User: The target is an archaeal ArsR-type helix-turn-helix protein, and the binder is a 76-residue minibinder.

Target: MVTTKQIGTLILIMESLKKKEMSISELQKKLGMKRSTLIYYLGIIEEKGWLSKEVQKNIQGSPTILKFKKKEYEVAGKDLLKKQNEEEQKMLNHPLTFEVLKLLKQDASLTSKELHGKTTDYFRKASHLNWLIQKGLIIQEFKITPEGERFLKENSTNTL

Starting binder: NDLEEELLVYIFFYADKYGDDVMRKFAKLVTKLVANAGSKSKRRATVDEMKALFEENGIENKDADRLLDQALKLVN

Predicted starting complex, target first:
């Protein structure tokens, strides 16, 4: 299992392995990393199928050569992009997308609270609205209220 | 968990397209985002830093949206 703190170290390791094959010792020297720590991270990459290890018994010291598995790496990336595209289409085609867009076309002044009250999916409303804003299909605007204007007027002459 | 492993795969895929340096910086910002998940102002500031990183490095809008979506899944 990978934590967010570990991703940066994994990037450094993969950057090296993508450039050329090397032994564990060569990679350890390049990165300045404890061998046990490096072996731990290499295990994560190997579990993903992006790395293989080969002991070169015909070379002095019998080094373990690390080989980048480019095809497996590229397939994993393509599969996730396809999955992301499919999820994006599911969100665009979601009934709530059409409900929100129709409501705002009819009345662009609706607040998020009013949209929550007029739509059928109470458990997903906030995240779906945020997704629509992020995708640029709707915008959220802030307006000062009469109470806010009165506060500003009454307090604009205060010394700080 | 599955969200962090998906993010890892996206990071490595986009490292080939935009460079390892850019994606290492993004990974640091994701760590910062997770560390600051409890503060709305700090989350927003970190998201703004991510957007600035993407803009500075010419990351296409669709790719930037995917990376941001994946990062936000970790804290939502």
């Amino acid at each position: 299992m990978v934590t967010t703190k570990q991703i940066g170290t994994l990037i450094l390791i993969m950057e090296s392995l993508k450039k050329k094959e090397m032994s564990i010792s060569e990679l350890q020297k390049k990165l300045g990393m404890k061998r046990s720590t490096l072996i731990y991270y290499l295990g994560i990459i190997e579990e993903k199928g992006w790395l293989s290890k080969e002991v070169q018994k015909n070379i002095q010291g019998s080094p373990t050569i690390l080989k980048f598995k480019k095809k497996e790496y590229e397939v994993a990336g393509k599969d996730l992009l396809k999955k992301q595209n499919e999820e994006e289409q599911k969100m665009l085609n979601h009934p709530l997308t059409f409900e929100v867009l129709k409501l705002l076309k009819q009345d662009a002044s609706l607040t998020s609270k009013e949209l929550h009250g007029k739509t059928t999916d109470y458990f997903r409303k906030a995240s779906h609205l945020n997704w629509l804003i992020q995708k640029g299909l709707i915008i959220q605007e802030f307006k000062i209220t009469p109470e806010g204007e009165r506060f500003l007027k009454e307090n604009s002459t205060n010394t700080l | 968990n599955d969200l962090e492993e998906e993010l890892l795969v996206y990071i490595f895929f986009y490292a080939d397209k935009y460079g390892d340096d850019v994606m290492r910086k993004f990974a640091k910002l994701v760590t910062k985002l997770v560390a600051n998940a409890g503060s709305k102002s700090k989350r927003r500031a970190t998201v703004d830093e991510m957007k600035a990183l993407f803009e500075e490095n010419g990351i296409e809008n669709k790719d930037a949206d995917r990376l941001l979506d994946q990062a936000l899944k970790l804290v939502n």

What is the site like?

Model: It is mostly helical. Hydrophobic target residues, including I7, I11, M14, W50, Y73, L80 and L81, lie among charged ones such as E15, K18 and K48. Every structure and outcome here is a prediction from modelled complexes, not a measurement.

User: Each step mutates the baseline, the best binder so far. What do K73S and L74Y in helix 4 do?

Model: Predicted affinity falls. Binder K73 forms a salt bridge with target E87 that serine cannot keep, while L74 only grazes target T4. The variant has no reliable pose, so the cause is uncertain.

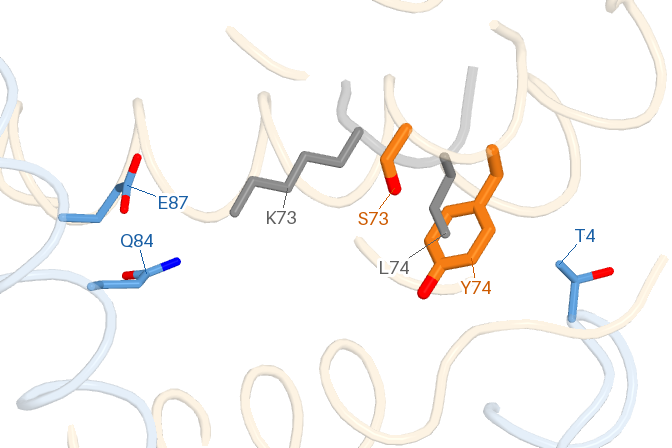
K73S and L74Y near target T4, Q84 and E87, with old side chains gray, new ones orange and target residues blue. Each close-up shows one of several predicted models, with close polar atoms joined by dashes; the discussion ignores those that don't recur across predictions.

User: What about F12D and D16E in helix 1?

Model: The modelled interaction gets much weaker, with no dependable pose. Binder F12 rests against target L10, I11, M14, W50 and Y73, where burying a charge is probably costly. D16E might also disturb the salt bridge to target K18.

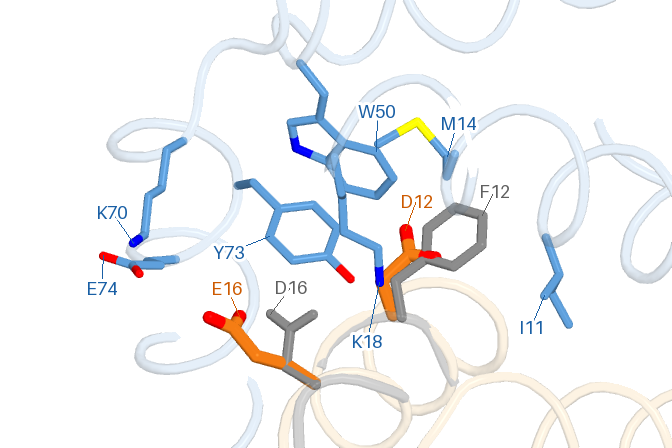
F12D and D16E, overlaid on the baseline pose, near target M14, K18, W50 and Y73.

User: And I11E with D65N?

Model: That ranks far lower and cannot be placed confidently. Binder I11 touches target I7 and I11, hydrophobic company that suits glutamate poorly. D65, in helix 4, hardly reaches the target, making I11E the likelier cause.

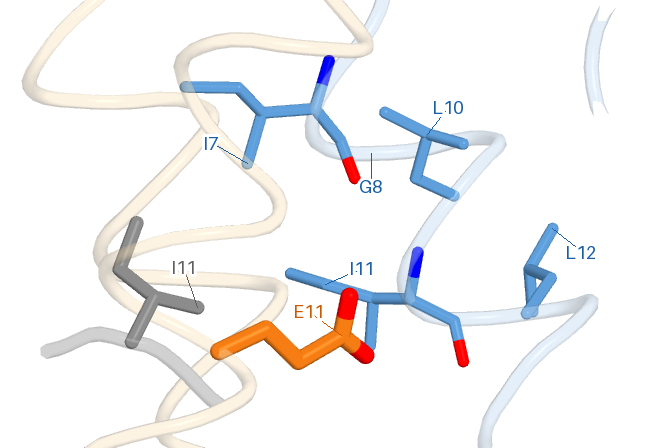
I11E, overlaid on the baseline pose, near target I7 and I11.

User: How do the charge reversals E6K and K62E fare?

Model: Predicted affinity holds about level. Either side chain at binder position 6 leans on target L80, and position 62 goes from brushing target N85 and E88 to no steady contact. The starting binder remains the baseline.

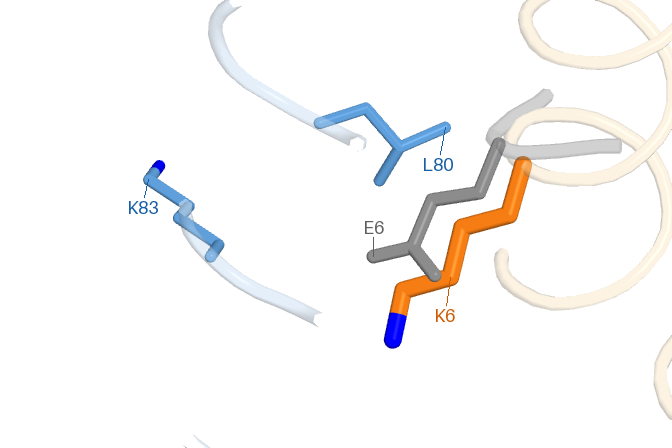
E6K beside target L80 and K83.

User: What follows from F13L and R24G?

Model: The design ranks lower, and its pose is uncertain. Binder F13 covers target G77 and L81, while R24, in helix 2, touches target L12 and pairs with E15. Both replacements offer less surface, and glycine also gives up the charge and can loosen a helix.

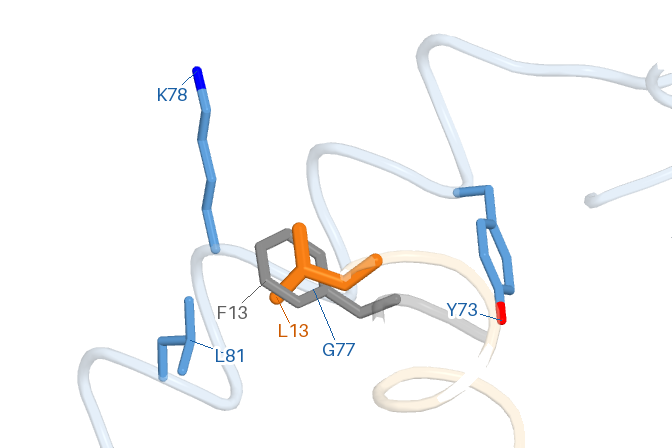
F13L near target G77 and L81.

User: What about D20W and M23W in helix 2?

Model: Predicted affinity rises, and this becomes the baseline. Binder D20 pairs with target K18 but sits near the like-charged E15. W20 gives up that salt bridge and spreads across target I11, M14, E15, K18 and F68. Position 23 only skims target I11 either way, so added burial and less repulsion at position 20 are the likelier explanation.

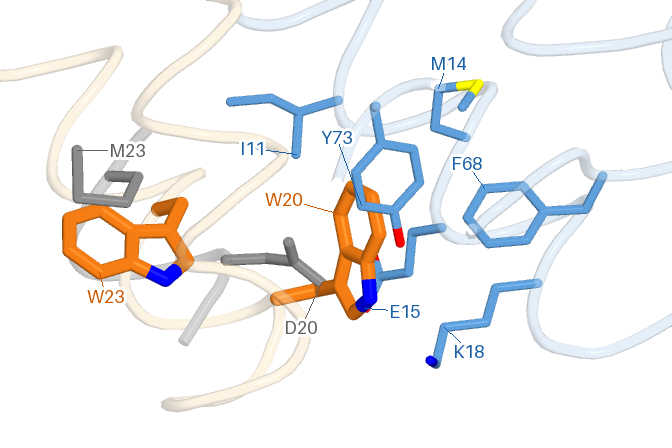
D20W and M23W near target I11, M14, E15, K18 and F68.

User: And N1S with F13Y?

Model: The modelled interaction gets stronger, so both are carried forward. Binder S1 keeps the backbone hydrogen bond to target V2, and Y13 lies along target E74, G77, K78 and L81, as F13 does. Elsewhere, binder R66 gains a hydrogen bond to target N85, and binder D69 a salt bridge to target K135. The mutated residues' own contacts don't explain the gain.

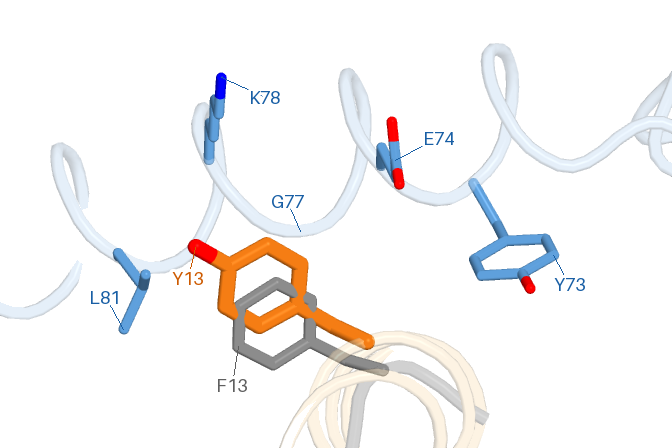
F13Y beside target E74, G77, K78 and L81.

User: What happens with I11N and R24K?

Model: Predicted affinity falls sharply, and no reliable pose emerges. Asparagine puts a polar group where binder I11 meets target I11. Lysine keeps R24's charge but may fit differently against target L12. Either could contribute.

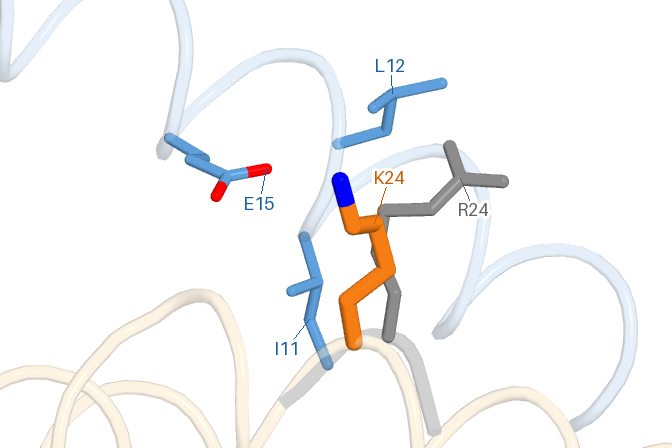
R24K near target I11, L12 and E15.

User: How about F12D with Y14Q?

Model: It ranks far lower, again without a trustworthy pose. Binder Y14 only grazes target L81, whereas F12 nestles among target I11, M14, W50 and Y73. Two large drops now share F12D, suggesting that this patch disfavors a carboxylate.

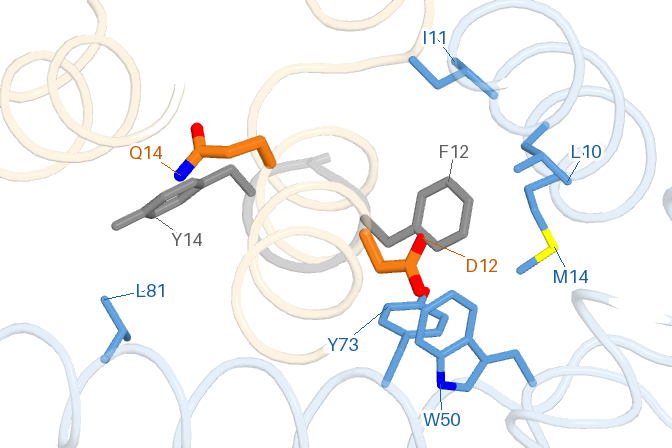
F12D and Y14Q, overlaid on the baseline pose, near target M14, W50, Y73 and L81.

User: What do E4Y and Y13W do?

Model: The modelled interaction becomes much weaker. Binder Y4 stays near target V2 and I7 but lacks E4's hydrogen bond to target T4. W13 keeps Y13's neighbors and adds a backbone hydrogen bond to target Y73. Three other binder contacts disappear, including L8 with target W50, though others form. Bulkier rings may shift the fit, but the contacts hardly explain so large a drop.

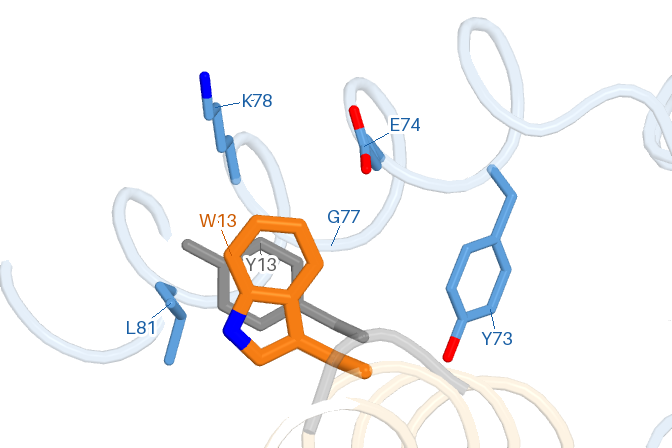
Y13W beside target Y73, E74, G77, K78 and L81.

User: And V9T with Y10L?

Model: This ranks higher and becomes the baseline. Binder T9, similar in shape to valine, keeps the contacts with target W50, A76 and L80. Binder L10 still touches target L80 but loses tyrosine's contact with L81 and its hydrogen bonds to Q84 and the L80 backbone. Binder Q70 now bonds to target Q84, which may compensate, though the net gain remains unexplained.

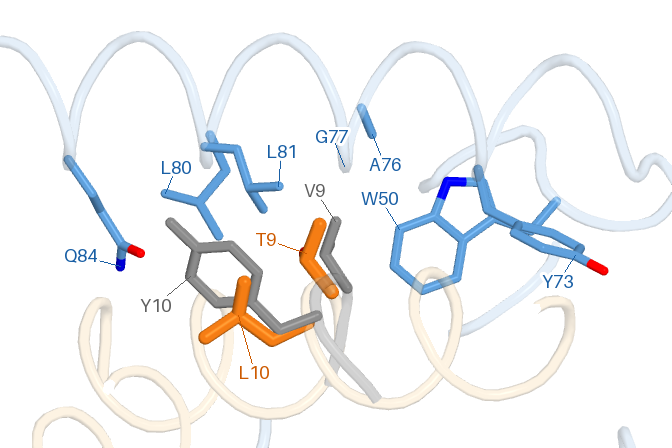
V9T and Y10L near target W50, A76, L80 and Q84.

User: What comes of L8H and R24W?

Model: There is a large fall in predicted affinity, and the pose is unresolved. Histidine brings polarity to binder L8's spot against target L10 and W50. Tryptophan cannot keep R24's salt bridge with target E15, and might crowd target I11 and L12.

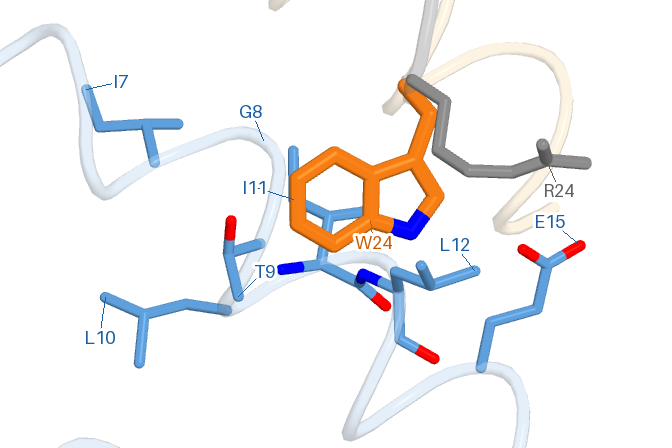
R24W, overlaid on the baseline pose, near target I11, L12 and E15.

User: What about T9A and I11L?

Model: The design ranks far lower. Binder A9 reaches target W50 but loses A76 and L80, possibly leaving a gap. Binder L11 still touches target I11, although its different branching could matter too.

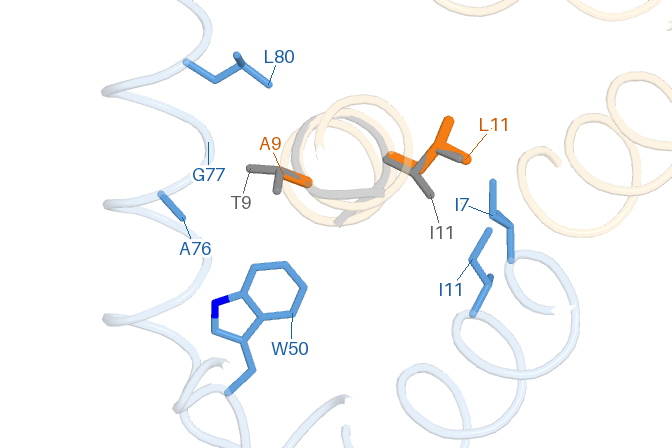
T9A and I11L near target I11, W50, A76 and L80.

User: And Y13R with W20Y?

Model: The modelled interaction weakens. Of Y13's four target neighbors, R13 keeps only G77. Binder Y20 retains target K18 but loses M14, E15 and F68. Reduced coverage at either position could account for the decline.

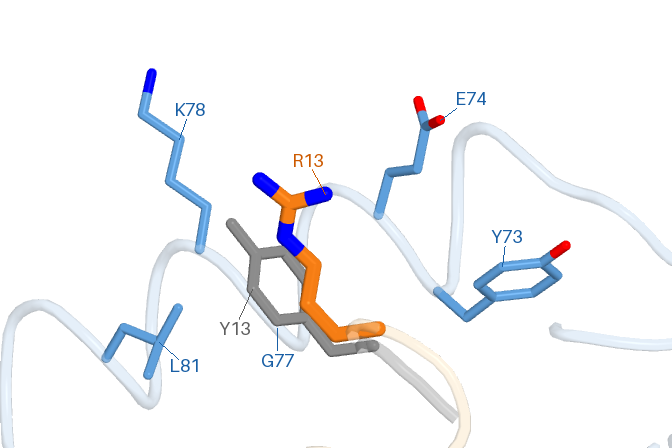
Y13R near target E74, G77, K78 and L81.

User: How do F12V and D69V fare?

Model: Predicted affinity is essentially unchanged, and the baseline stays. Binder V12 holds target M14 and Y73 while losing I11 and W50. V69 touches target Q134 in place of D69's hydrogen bond to it and salt bridge with K135. Position 12 apparently tolerates a smaller hydrophobic residue, at least in this pairing.

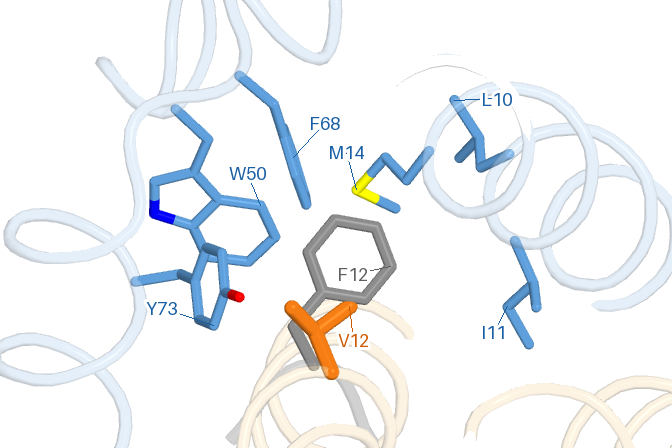
F12V near target I11, M14, W50 and Y73.

User: What about S1M and N76Q, at the binder's ends?

Model: The ranking is about the same, so neither is kept. Binder M1 loses S1's backbone hydrogen bond to target V2, and position 76 only brushes target Q134 before and after. The ends seem to contribute little.

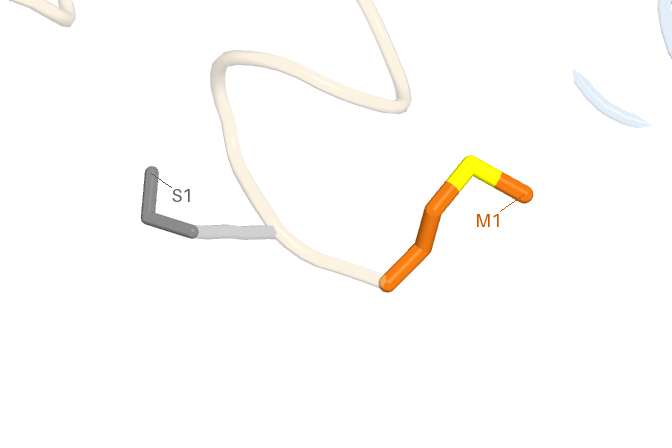
S1M, with the old binder overlaid on the new pose and no target residue close enough to draw.

User: Which design is best overall?

Model: The baseline carrying N1S, V9T, Y10L, F13Y, D20W and M23W. Its predicted affinity is far above the start's, and its interface is modelled with confidence.

Final binder: SDLEEELLTLIFYYADKYGWDVWRKFAKLVTKLVANAGSKSKRRATVDEMKALFEENGIENKDADRLLDQALKLVN

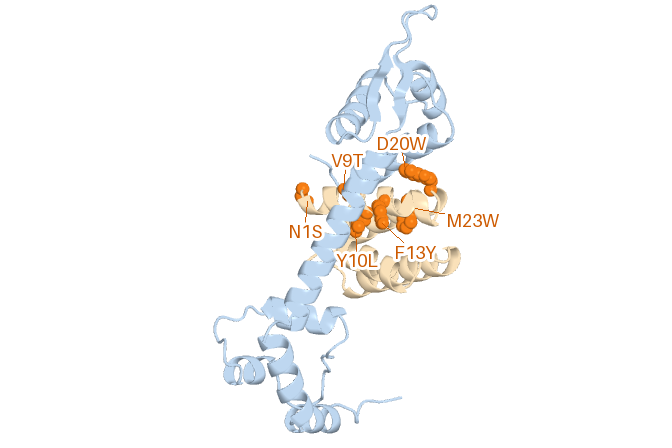
The whole final complex, with the target pale blue, the binder pale orange and side chains that differ from the start as orange spheres.

User: So what does this target want from a binder?

Model: Since the mutations come in pairs, each position's role is an inference. The predictions favor a largely hydrophobic face on binder helix 1: leucine at 8 against target L10 and W50, isoleucine at 11 against target I11, and a nonpolar residue at 12 against target M14 and Y73. Threonine or valine at 9 reaches target W50, A76 and L80, with leucine at 10 alongside. Tyrosine at 13 suits the target surface from E74 to L81.

On helix 2, they favor tryptophan at 20 across target M14, K18 and F68, and arginine at 24 paired with target E15. Helix 4 adds polar contacts to target Q84 and N85.

Avoid charged or polar residues at binder positions 8, 11 and 12, and be wary of alanine at 9, leucine at 11, tryptophan or arginine at 13, and replacing R24. Binder positions 1, 6, 62, 69 and 76 look more forgiving.